# A nanobody against a Corynebacterium tail terminator

Our target was the tail terminator from Corynebacterium: MVTALELVIEVLAEATGLPVSSKVQRGASGVFLRVEQAAPTAFSPSHDKTMIIVQVYGPHTQLEDILEIIGRCRDFLRFELAGQVPAIVGWDEVSGPVEFPDPDIQDTYARWQFVGYVFTTLA

Our starting binder was this nanobody: QVQLQESGGGLVQPGGSLRLSCAASGFTFRKYNMSWVRQAPGEGREWVSSISAFIGFPWYADSVKGRFTIARDNVKNTLYLLMDSLKSDDTAVYYCAKIKEVEDIGTADYWGQGTQVTVSS

Backbone model:
Amino acid sequence: MVTALELVIEVLAEATGLPVSSKVQRGASGVFLRVEQAAPTAFSPSHDKTMIIVQVYGPHTQLEDILEIIGRCRDFLRFELAGQVPAIVGWDEVSGPVEFPDPDIQDTYARWQFVGYVFTTLA
Amino acid sequence: QVQLQESGGGLVQPGGSLRLSCAASGFTFRKYNMSWVRQAPGEGREWVSSISAFIGFPWYADSVKGRFTIARDNVKNTLYLLMDSLKSDDTAVYYCAKIKEVEDIGTADYWGQGTQVTVSS
């Protein structure tokens, strides 16, 4: 079984060409994405609904890249996602990009994030 | 069948410019990250530049940043590399590649035949 989180990780890795995972990538020298499930999946008769946080990490010296990448990731999920993954029905934004520092590595890395729901076909 | 065909190479003087093209077929071009990689005589392959699929974001090796520009045309299924301020160290065969991770040439799964760029005074 492939989870909603795994589907979002894969589609963003394909769309960006960047490292994408559910964990902070220790020793990274550049921009990477972390994707988290923010709440338990909500079941319905027609779709599953999963709250997903998409985070873009990068060195502070690459802030312009981070901001452009997160904006493009947001636009991709909002406008281009349909039809890319059979199991994904859609995406609905909860909040747009905001800076949200990671206290464990904020001296070295910036982190920006946005939040949405991914809707998936029943498992 | 995946096919990548580079063109636009040639002989140019230092400080000159060239535009490389890579015609892609046999796959849905807009869905994949694309890269330029070069190989100088007697050396290993060196990553030059990549451009992501849907988000279209460019990355450059430090050695070419500010001088080279990568672009893609998803209507014509063509990847471009605009090379300005060329130096003798840029002399190499330039390859187009279909790549999974934009900065990791080890993730390339298809390569073109290459086009020769020679920068000579």

The site combined target residues Ala15 to Leu18, where a helix runs into a loop, with a helical face from Asp65 to Phe76. The binder's CDR2 supplied most contacts, while CDR3 reached target Gly17. Numbering is sequential along each chain, not by an antibody scheme.

Every structure and every shift in binding here was computed, not measured. Each candidate was built on, and compared with, the best design so far, which we will call the baseline.

## The aromatic residues of CDR2

We began with Phe57→Asn, replacing a ring that lay against target Asp65, Glu68 and Ile69. The prediction was greatly weakened binding relative to the baseline. No reliable pose emerged, probably because a small amide could not cover the helix as the ring had.

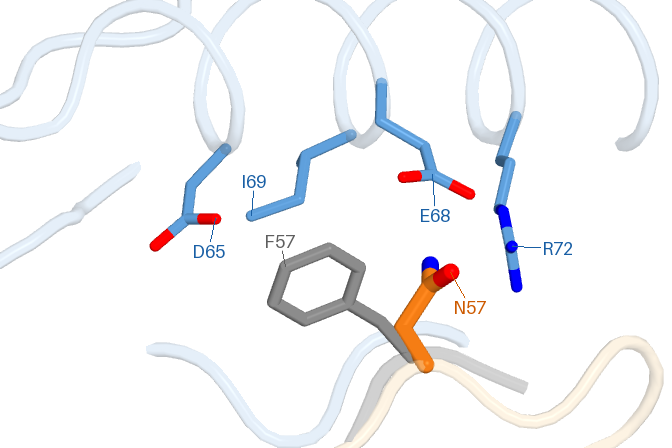
Phe57→Asn overlaid on the earlier pose, with the old side chain gray, the new one orange, and target Asp65, Glu68, Ile69 and Arg72 blue. Throughout, dashed lines are the polar contacts of just the one model drawn; the text follows the consensus of the predictions, so the two can differ.

Phe57→Tyr altered the same ring on the same helix. The model suggested higher affinity than before, and this became the baseline. Tyrosine kept the packing, extended it to target Arg72 and hydrogen-bonded to Asp65. Its hydroxyl plausibly suited this charged surface.

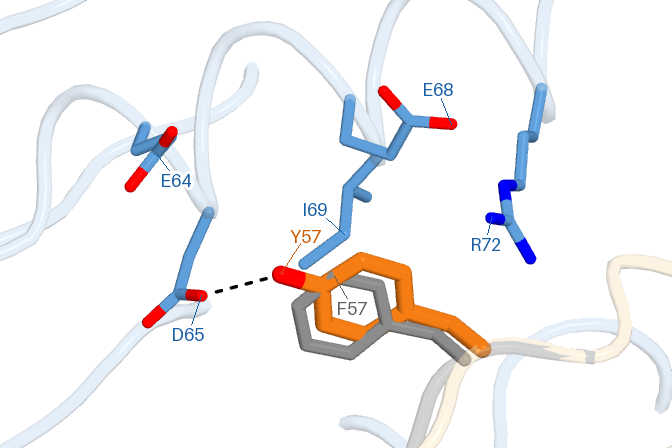
Phe57→Tyr beside target Asp65, Glu68, Ile69 and Arg72.

Next came Phe54→Tyr. The phenylalanine touched target Ala15, Phe76 and Gln84 and shared a backbone hydrogen bond with Ala15. With this change applied, predicted binding fell sharply. Tyrosine reached target Glu14 and hydrogen-bonded to Gln84, but lost the backbone bond. Perhaps this largely nonpolar spot accommodated a hydroxyl poorly.

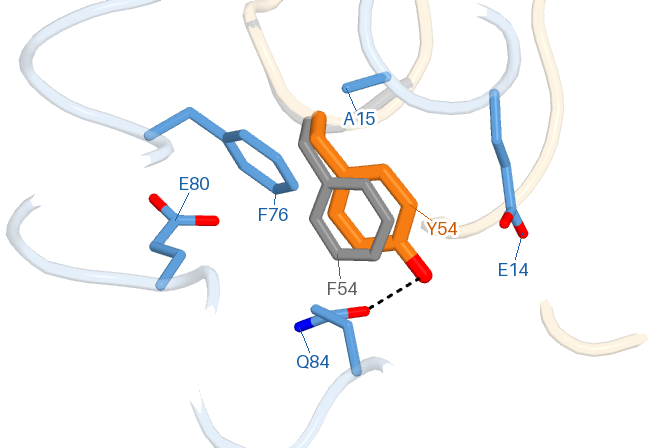
Phe54→Tyr beside target Glu14, Ala15, Phe76 and Gln84.

## Around the target's Gly17 and Arg72

In Asn33→Phe + Val102→Ile, the CDR1 asparagine had grazed target residues Glu14 to Gly17, while the CDR3 valine had rested on Gly17, bonded backbone to backbone. When we introduced both, we saw far looser predicted binding. The model could not place this candidate confidently. Crowding was a possible cause, though the pair did not separate the two changes.

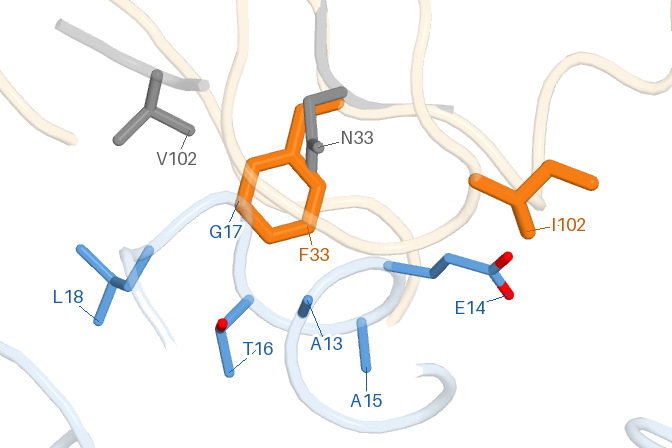
Asn33→Phe + Val102→Ile overlaid on the earlier pose, near target Ala13 to Leu18.

Gly56→Gln added a side chain to a CDR2 residue whose backbone hydrogen-bonded to target Arg72. The computed verdict was improved binding, and the change was carried forward. That bond remained and nothing new appeared, so the contacts did not explain the gain.

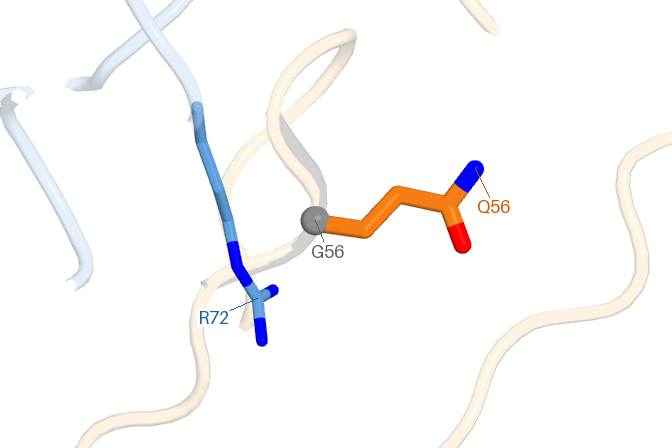
Gly56→Gln beside target Arg72.

Asn33→Tyr replaced the asparagine that skimmed target residues Ala13 to Gly17. The model put affinity far lower than before and found no convincing pose. Both candidates with a ring here had now fared badly, suggesting little room against the target's backbone.

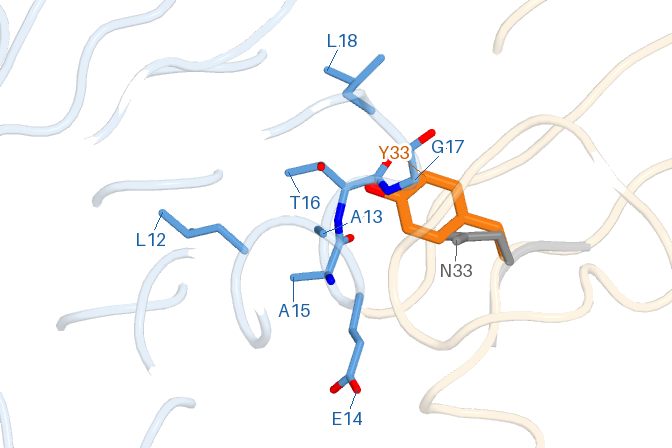
Asn33→Tyr overlaid on the earlier pose, near target Leu12 to Leu18.

## The CDR1 and CDR3 margins

Phe29→Ile + Tyr32→Ala replaced two CDR1 aromatics, neither in lasting contact with the target. With the pair applied, predicted binding went up, and both joined the baseline. The new residues made no lasting contact either, but their neighbours did: binder Arg30 gained a salt bridge to target Glu80, and binder Asn33 gained hydrogen bonds to the target backbone at Glu14 and Gly17. Smaller side chains may have let the loop settle differently, though neither change could be credited alone.

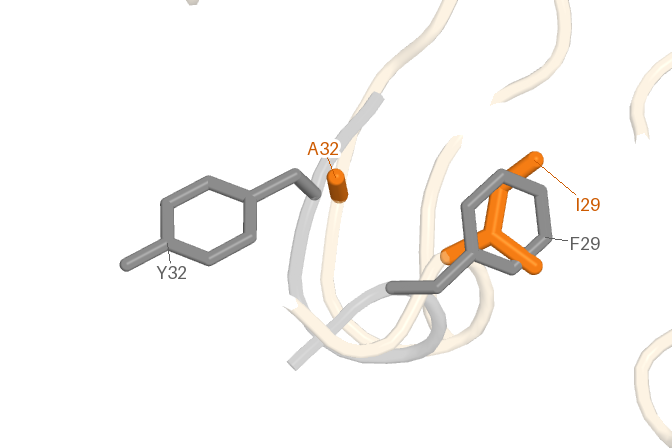
Phe29→Ile + Tyr32→Ala, with no target residue near enough to draw.

Glu101→Gln removed a charge from a CDR3 residue that brushed target Gly17 and Pro19. On introducing it, we saw essentially steady predicted binding, so the baseline stayed. Glutamine made the same glancing contacts, suggesting that the charge mattered little.

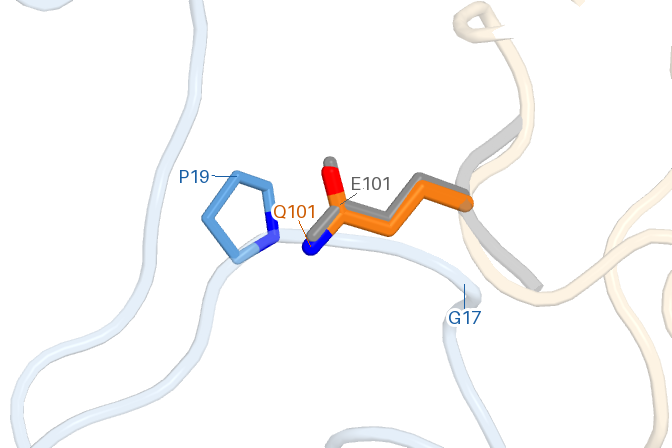
Glu101→Gln near target Gly17 and Pro19.

## CDR2 between the target's helices

We then came to Ile55→Leu + Lys100→Arg. The isoleucine nestled against target Ala15, Thr16, Arg72 and Cys73, with backbone hydrogen bonds to Ala15 and Arg72; the lysine only grazed target Gly17. The prediction was weakened binding relative to the baseline. Both replacements kept those contacts, leaving the loss unexplained.

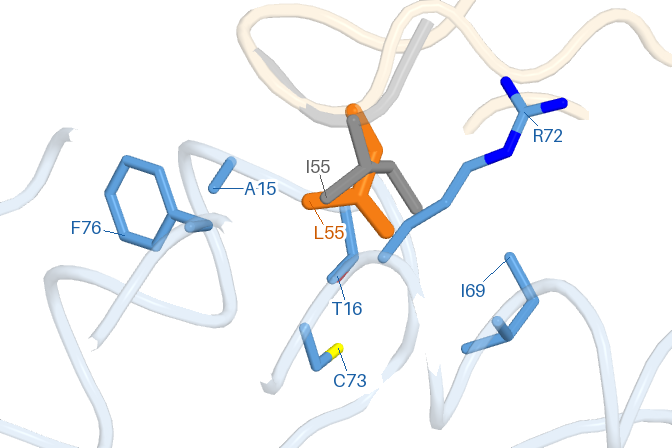
Ile55→Leu among target Ala15, Thr16, Arg72 and Cys73.

Ala53→Leu + Ile55→Leu changed that same isoleucine along with an alanine resting on target Ala15. The model suggested much lower affinity. Binder Leu53 reached target Glu14, but binder Leu55 lost its hold on target Ala15 and Cys73, and binder Asn33 lost its bond to target Gly17. Extra bulk at position 53 may have displaced its neighbours, although it was never tested alone.

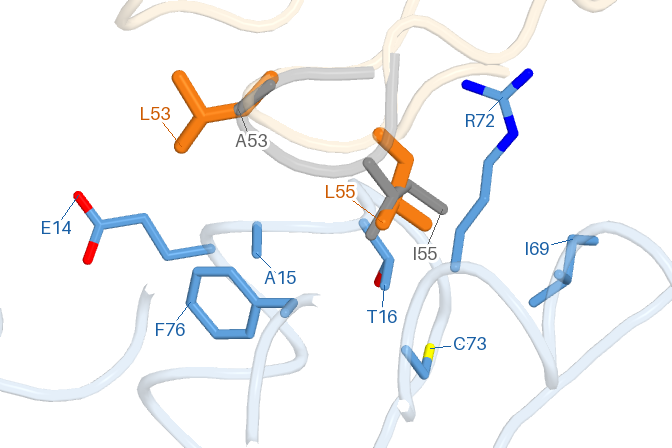
Ala53→Leu + Ile55→Leu among target Glu14, Ala15, Thr16, Arg72 and Cys73.

## Across the CDR2 contact surface

Tyr57→Asn removed the ring that covered target Asp65, Glu68, Ile69 and Arg72 and hydrogen-bonded to Asp65. Once it was applied, expected binding dropped steeply. Asparagine only brushed the helix and lost Asp65, apparently too short to replace either the packing or the bond.

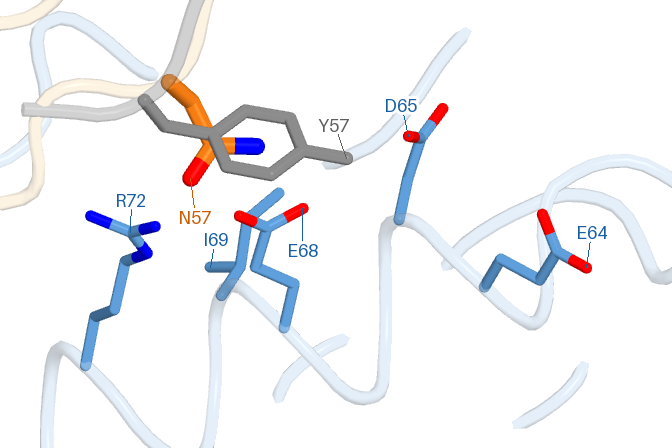
Tyr57→Asn beside target Asp65, Glu68, Ile69 and Arg72.

Phe54→Arg + Glu101→Gln changed the ring lying on target Ala15, Phe76 and Gln84, and the glutamate skimming target Gly17 and Pro19. When we introduced them, modelled binding was far looser, with no dependable pose. Since Glu101→Gln alone had been neutral, arginine was the likely cause, bringing a charge to a mostly nonpolar patch.

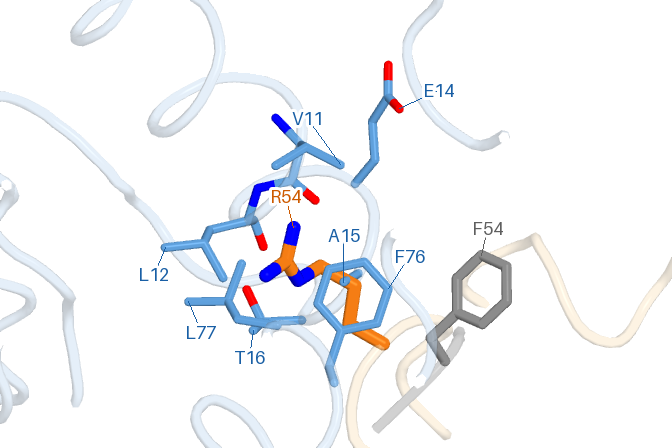
Phe54→Arg overlaid on the earlier pose, near target Ala15, Phe76 and Leu77.

Phe54→Pro replaced that same ring, whose backbone bonded to target Ala15. The computed verdict was greatly weakened binding. Proline still touched target Ala15 and Phe76, but lost Gln84 and the backbone bond. Binder Ala53 also let go of target Ala15, and binder Asn33 lost its bond to target Gly17. Proline restricts the backbone and lacks an amide hydrogen, so it may have distorted the loop.

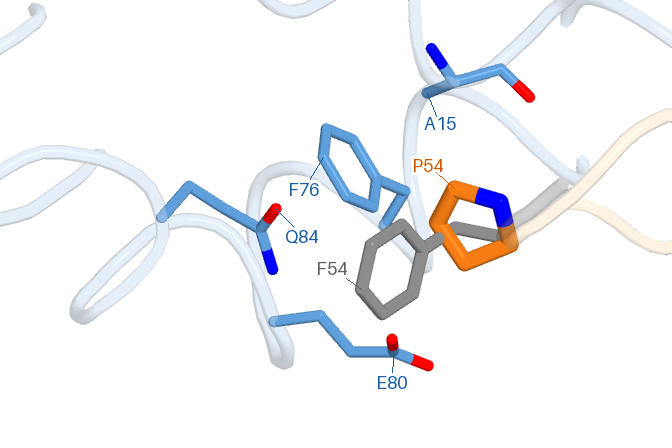
Phe54→Pro beside target Ala15, Phe76 and Gln84.

Ser52→Tyr enlarged a small residue that sat against target Thr16. The model suggested far lower affinity and settled on no trustworthy pose. There was probably no space for a ring.

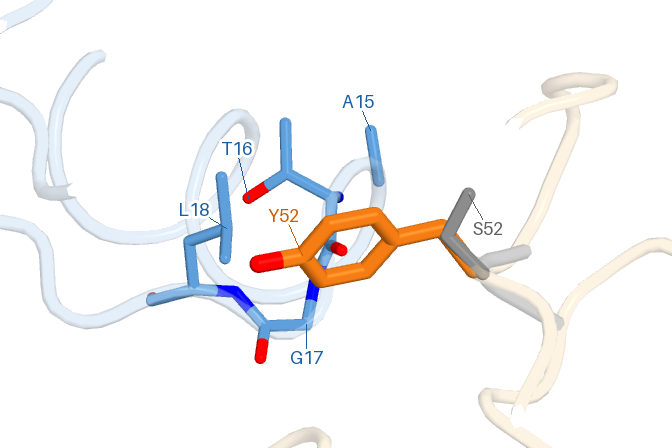
Ser52→Tyr overlaid on the earlier pose, near target Ala15 to Leu18.

Phe54→Tyr + Glu101→Asn revisited the ring on target Ala15, Phe76 and Gln84, and the glutamate near target Gly17 and Pro19. With both applied, predicted binding went down. This time tyrosine kept the backbone bond while also bonding to target Gln84, binder Ile55 gained contact with target Ile69, and the asparagine remained peripheral. These contacts did not explain the decline, but they suggested that the lost backbone bond had not been the whole story for tyrosine.

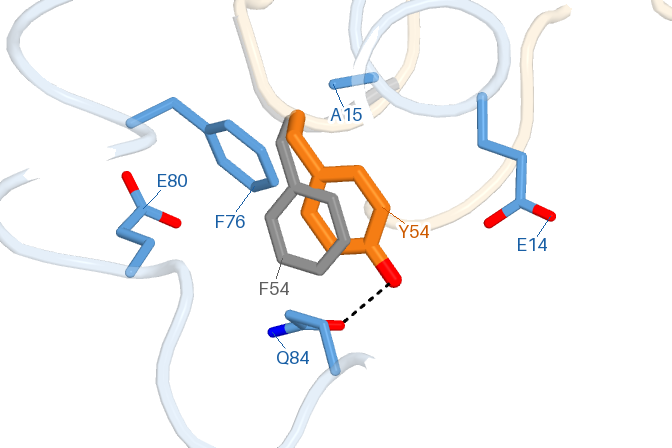
Phe54→Tyr beside target Glu14, Ala15, Phe76 and Gln84.

Tyr57→Glu put an acid in place of the ring spanning target Asp65, Glu68, Ile69 and Arg72. On introducing it, we saw much looser predicted binding, and the binder could not be placed with confidence. Losing the ring probably hurt, as with asparagine, and the target's nearby acids may have added repulsion.

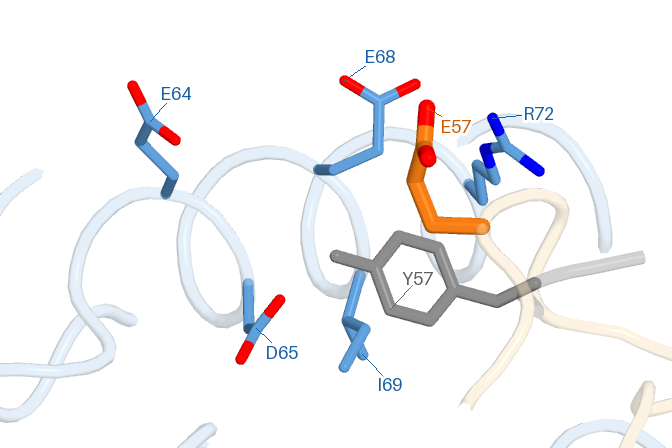
Tyr57→Glu overlaid on the earlier pose, near target Glu64, Asp65, Glu68, Ile69 and Arg72.

## The whole interface

The best design carried Phe29→Ile + Tyr32→Ala + Gly56→Gln + Phe57→Tyr. It was predicted to bind far better than the starting nanobody, with a confidently modelled interface.

Its sequence was: QVQLQESGGGLVQPGGSLRLSCAASGFTIRKANMSWVRQAPGEGREWVSSISAFIQYPWYADSVKGRFTIARDNVKNTLYLLMDSLKSDDTAVYYCAKIKEVEDIGTADYWGQGTQVTVSS

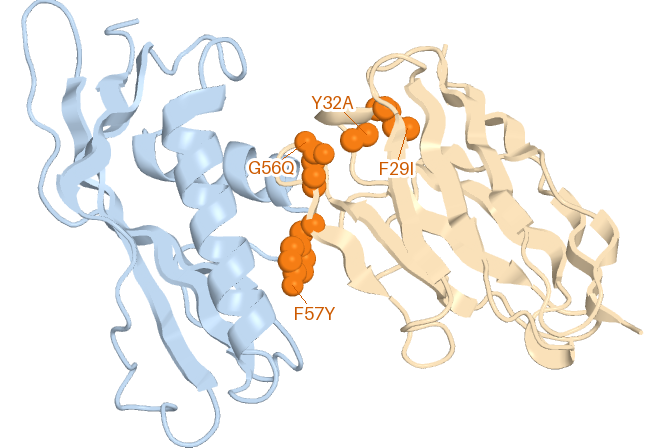
The final complex, with the target pale blue, the binder pale orange, and side chains that differ from the start as orange spheres.

So what did this target want from a binder? The predictions favored an interface carried by CDR2: Tyr57 against the charged helix, Phe54 on target Ala15 and Phe76, and Ile55 between the helices. They preferred small residues at binder positions 52 and 53, and glutamine over glycine at 56. Binder Trp59, never varied, covered target Leu18, Val31 and Ile69.

Around that core, they favored binder Asn33 and Val102 bonding to the target's backbone, and the smaller pair Ile29 and Ala32, which came with a salt bridge from binder Arg30 to target Glu80. They disfavored designs with bulk at binder positions 33, 52 or 53, without a ring at 57, or with tyrosine, arginine or proline at 54. An added hydroxyl made a new hydrogen bond at both 54 and 57, yet the predictions favored it only at 57.